# Shaping a minibinder for release factor glutamine methyltransferase

The target, release factor glutamine methyltransferase from Pseudomonadota: MPAVKSSQTVSDALHTATMLLSRSSPSARLDAELLLEYVTGLSRTNFRANPERELPANAGWSFQQLVKRRAQGEPVAYIRQQQEFWSLLLEVSPAVLIPRPETELVVERVLAHINKEDPVRVADLGTGSGAIALAVASERRQAQVTAIDASKDALELASRNIGRLQLTNVSLLHGSWFAPVAGQKFHAIASNPPYIAQDDPDLAPDVRKFEPVMALISGRTGLEAIDAILRDAPTHLESDGWLVLEHGWKQAEGVRQRLVRQGFVHVRSHADLAGHERVTEGQWPGTQRGPWPEPPRG

The starting minibinder, 76 residues long: MSPDKRELVEVLVAFVRDHLGYSDEQAEAERAKLSGMSDEELRAYAYAYMVAVAREGNPQPRYGGSMLRRARVRFA

At the outset, the binder's helix 3 gathers Y47, M50, A54 and R55 around a target loop carrying L273 and A274. Helix 4 lies against target W86 and S87, with binder arginines reaching the target's acidic E104, E108 and E139.

All structures and binding effects here are computed rather than measured, with each verdict reflecting how a predicted interface scores. Every variant is made from, and compared with, the best design so far, called the template. Substitutions always refer to the binder.

## Helix 3 and the loop that follows

What does A54V do in helix 3? The variant ranks worse than the starting design. Alanine rests on target L273, while the larger valine reaches A274 as well, and binder R72 gains a salt bridge to target E108. These added contacts do not explain the decline.

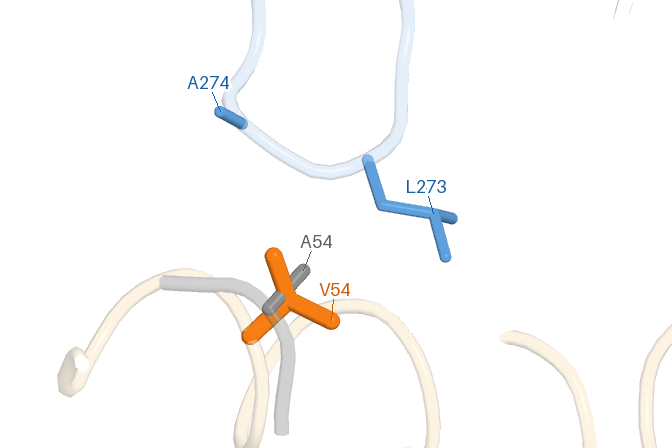
A54V beside target L273 and A274, with the old side chain in gray, the new one in orange and target residues in blue. Dashes in these pictures mark polar contacts in a single prediction; a bond that most other predictions lack is treated as absent in the text.

How do L20E in helix 1 and R62Q in the loop fare together? They are far inferior by the score, and the binder can no longer be placed reliably. In the template, L20 has no lasting contact with the target and R62 only grazes target P101. A charge replacing leucine could disturb the binder's own fold, but the two effects cannot be separated.

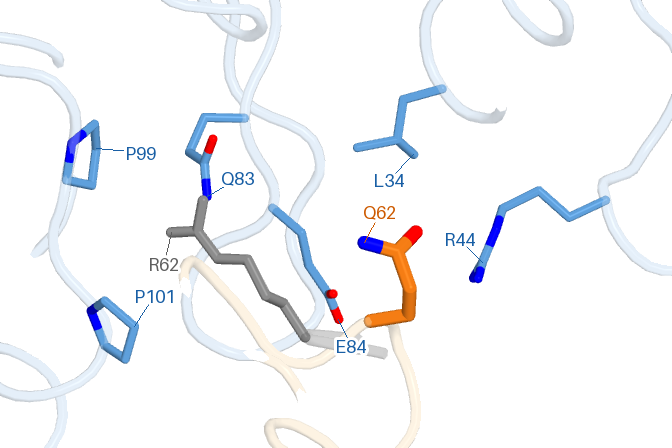
R62Q among target residues including L34, R44, E84 and P101.

What about P61K in the loop with M67A in helix 4? This pair is predicted to bind more tightly and becomes the template. Lysine gives up proline's faint touch on target R44, and alanine keeps methionine's hydrogen bond to target S87, which is made through the binder's backbone.

Nearby, binder P59 now meets target S27, and binder Q60 lies against target L30 and hydrogen-bonds to E33. Binder D4 loses its salt bridge to target K116. Removing a rigid proline may let the loop settle onto the target, though neither substitution is tested alone.

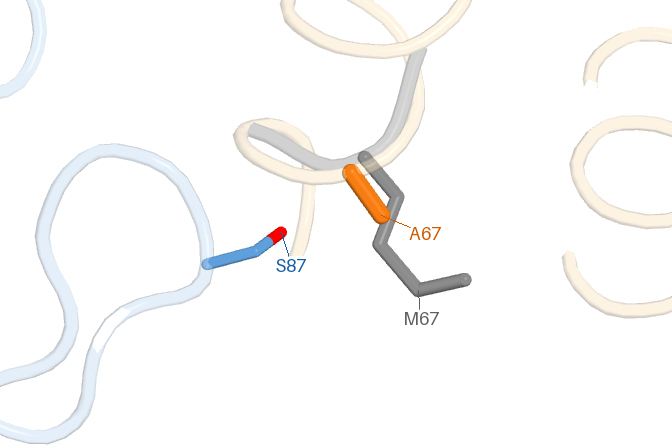
M67A next to target S87.

## The helices facing target L273 and W86

What happens with R55L in helix 3 and R70Y in helix 4? Predicted affinity is much lower, and no dependable binding arrangement emerges. The template's R55 hydrogen-bonds to the backbone of target L273, and its R70 to the backbone of target W86. Leucine's side chain cannot donate such a bond and tyrosine has a different reach, so either loss could matter.

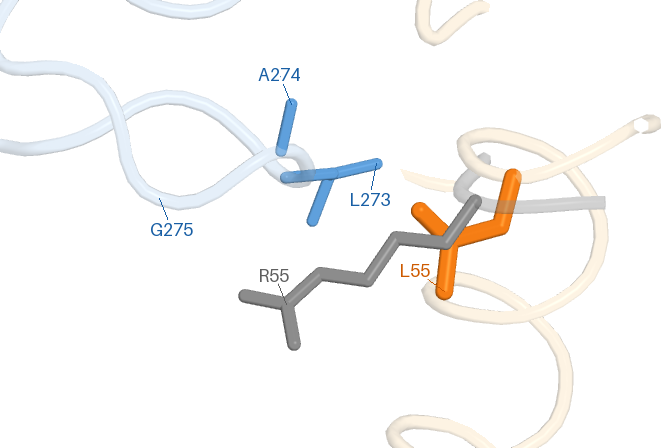
R55L laid onto the template's pose, near target L273, A274 and G275.

How does helix 4 respond to R69Y and V73A? The variant ranks far worse. Tyrosine touches target W86, E104, E108 and L273, but offers a hydrogen bond to E108 where arginine forms salt bridges to both glutamates. Alanine keeps valine's contact with target W86 and falls short of E108. Lost charge pairing is a plausible cause, although thinner packing may contribute.

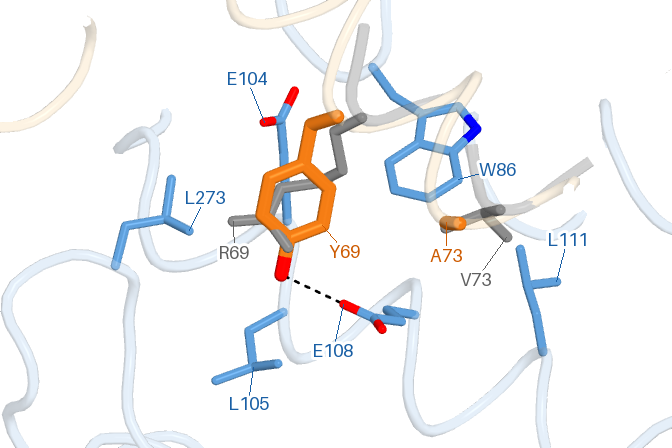
R69Y and V73A with target residues including W86, E104, E108 and L273.

What does A54V do now that the template carries P61K and M67A? Here it is predicted to stabilize the complex, and it is carried forward. As before, valine extends alanine's contact with target L273 to A274, while this time binder S66 loses contact with target E84. The local contacts do not explain the reversal, but it shows that a substitution's value can depend on the rest of the sequence.

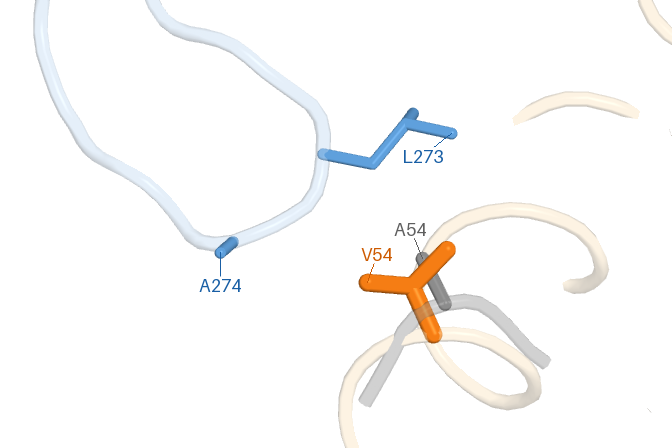
A54V alongside target L273 and A274.

Where do V51Y in helix 3 and P59I in the loop lead? They lead to much weaker predicted binding, with the binder's position left uncertain. The template's V51 only brushes target L273, and its P59 sits on target S27. Tyrosine may be too bulky, or the loop may need proline's constraint.

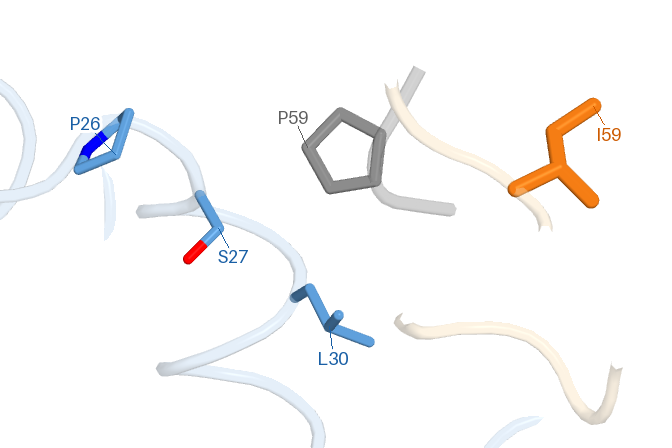
P59I overlaid on the template's pose, with target P26, S27 and L30.

What is the effect of R70L alone? It is far inferior by the score and yields no trustworthy model of the complex. In the current template, R70 stretches across target W86, S87 and E139. Leucine is shorter and has no polar tip, which suggests that hydrophobic bulk alone does not suit this partly polar patch.

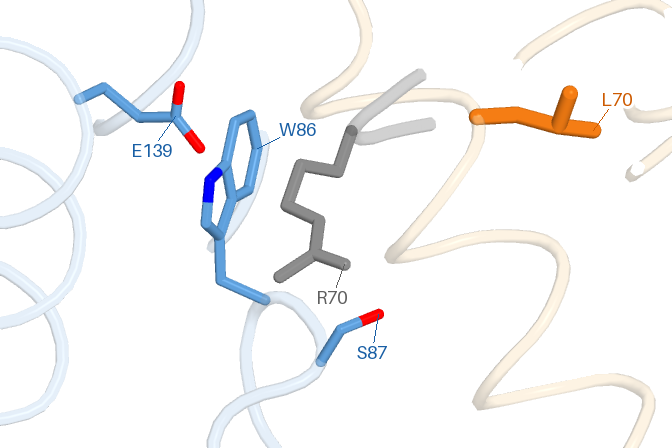
R70L placed on the template's pose, by target W86, S87 and E139.

## The binder's loop and its flanking helices

How does P59H compare with the template? It ranks far worse. Histidine lies against target S27 just as proline does, so the contacts offer little explanation. Proline restricts the backbone, and it may hold the loop in a shape that fits the target.

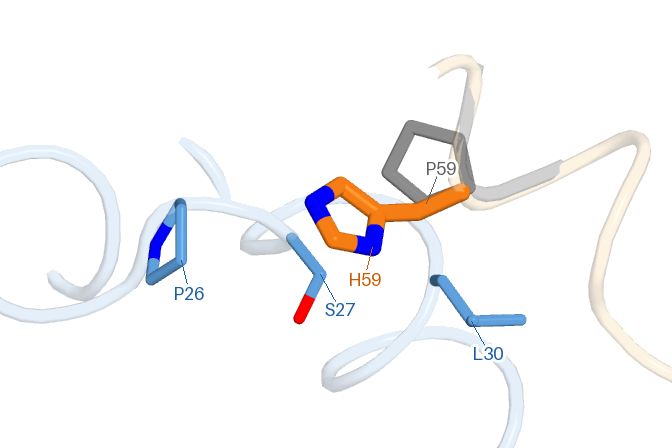
P59H near target P26, S27 and L30.

What follows from S66Y in helix 4? The substitution is predicted to destabilize the complex greatly, leaving no clear way for the binder to dock. Serine tucks against target W86 and hydrogen-bonds to E104. Tyrosine also has a hydroxyl, but carries it beyond a large ring for which there is probably no room.

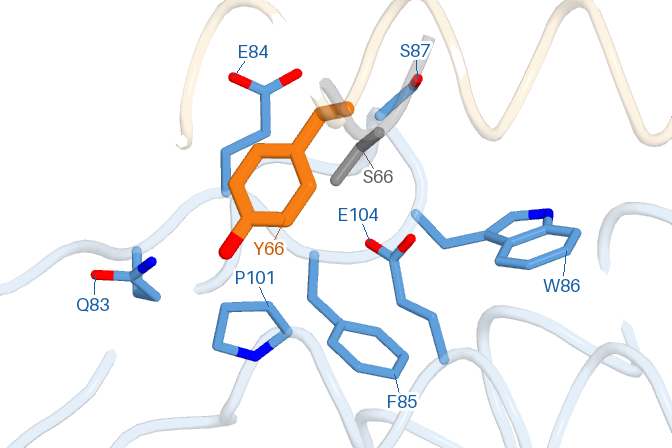
S66Y amid target residues including E84, W86, S87 and E104.

And Y49K in helix 3 together with F75L in helix 4? This variant is superior by the score and takes over as the template. Neither position touches the target consistently, before or after, yet the loop's contacts shift. Binder P59 now reaches target P26. Binder Q60 gains a hydrogen bond to the backbone of target P26 and contact with S27, giving up its packing on L30 and its bonds to E33 and R44. The benefit appears indirect and cannot be assigned to either substitution.

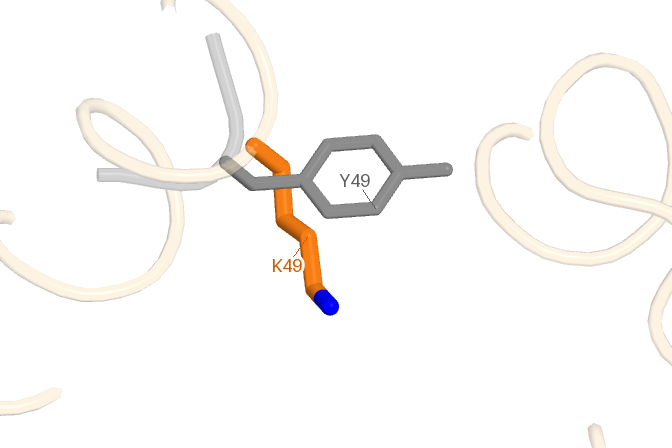
Y49K, with no target residue close enough to be drawn.

What if the loop takes both P59Y and Y63V? Predicted affinity is lower. The new Y59 keeps proline's contacts with target P26 and S27, but binder Q60 loses its hold on target S27 and the backbone of P26 and R29. Meanwhile, binder Y63 had rested on target P101 and L273, whereas valine merely skims L30, R44 and E84. An altered loop shape and lost aromatic packing are both possible causes.

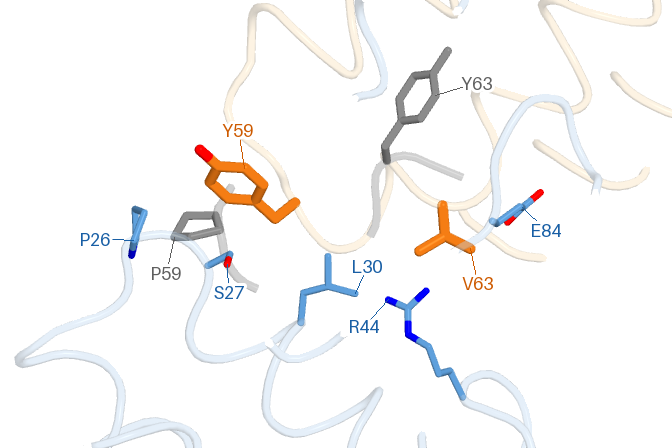
P59Y and Y63V, with the old binder laid onto the new pose, near target P26, S27, L30, R44 and E84.

## Around target S87 and S27

How does R70N perform? It ranks worse than the template. Asparagine stays against target W86 and hydrogen-bonds to its backbone and to S87. However, it lacks arginine's contact with target E139, and binder R74 stops packing there too. The new bonds seem not to make up for arginine's length and charge.

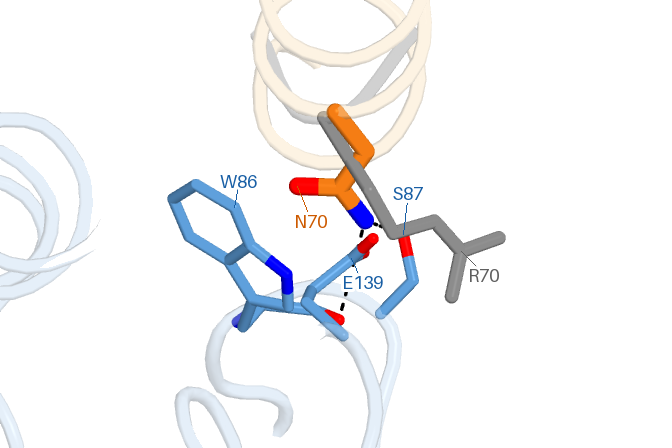
R70N with target W86, S87 and E139.

What comes of pairing S66D with R70Q? The variant is predicted to bind far more weakly, and its placement is unreliable. Aspartate puts a negative charge where serine bonds to target E104, which probably causes repulsion. Glutamine also removes a positive charge near target E139, so both may contribute.

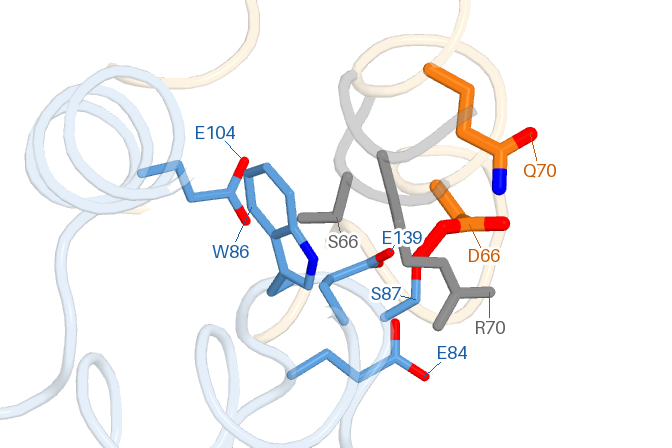
S66D and R70Q with target E84, W86, S87, E104 and E139.

How about R55M in helix 3 with Q60K in the loop? The pair is inferior by the score. Methionine loses arginine's bond to the backbone of target L273 and hardly meets that loop. The template's Q60 bonds to the backbone of target P26, R29 and L30, whereas lysine only grazes L30 and R44. Both substitutions remove hydrogen bonds to the target's main chain, a likely source of the decline.

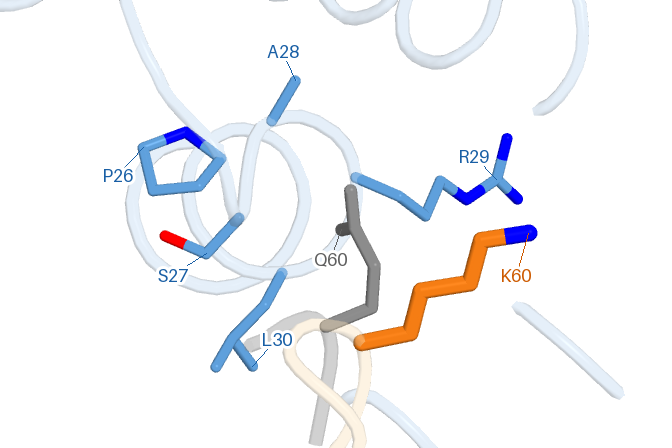
Q60K beside target P26, S27, A28, R29 and L30.

What do P59I and R70K do in combination? They are predicted to destabilize the complex. Isoleucine keeps proline's contact with target S27 but not P26, and binder Q60 lets go of both. Lysine retains arginine's charge and its contacts with target W86 and S87, but misses E139. Charge alone may be insufficient there, though the loop substitution could equally account for the result.

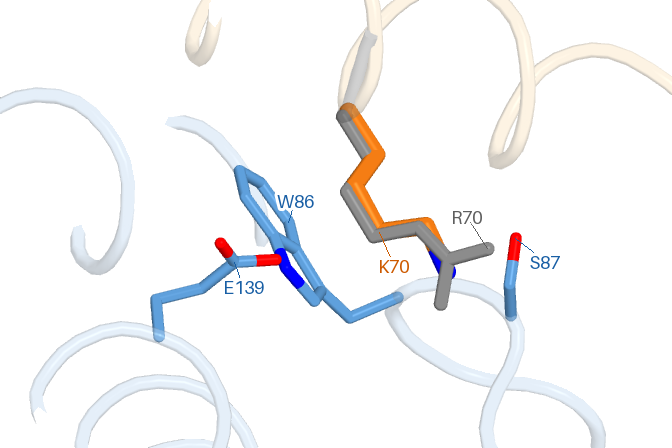
R70K near target W86, S87 and E139.

## The interface as a whole

The best design carries Y49K, A54V, P61K, M67A and F75L. It ranks far better than the start, and its interface is predicted with confidence.

Its sequence: MSPDKRELVEVLVAFVRDHLGYSDEQAEAERAKLSGMSDEELRAYAYAKMVAVVREGNPQKRYGGSALRRARVRLA

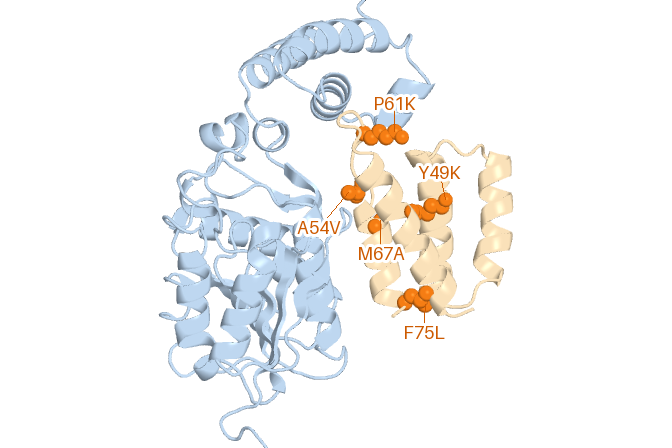
The whole final complex, with the target in pale blue, the binder in pale orange and side chains that differ from the start as orange spheres.

On helix 4, the predictions favor side chains that cover target W86 and complement the surrounding glutamates. Binder R69 pairs with target E104 and E108, binder R72 with E108, and binder R74 with E139, while binder V73 adds hydrophobic packing. Small, polar serine is preferred at binder position 66 and long, charged arginine at 70, where every variant with a replacement ranks lower.

Around target L273, the favored design supplies nonpolar surface from Y47, M50, V54 and Y63, plus R55 to bond to the target's backbone. Valine at 54 helps only with P61K and M67A already present. Along target P26 to L30, the predictions favor a binder loop with rigid P59 and hydrogen-bonding Q60.

They argue against bulk at binder position 66, shorter uncharged side chains at 70 and replacing P59. Less certainly, because the evidence comes from paired substitutions, they also discourage an acid at 66 and giving up the binder's R55, Q60, Y63 or R69.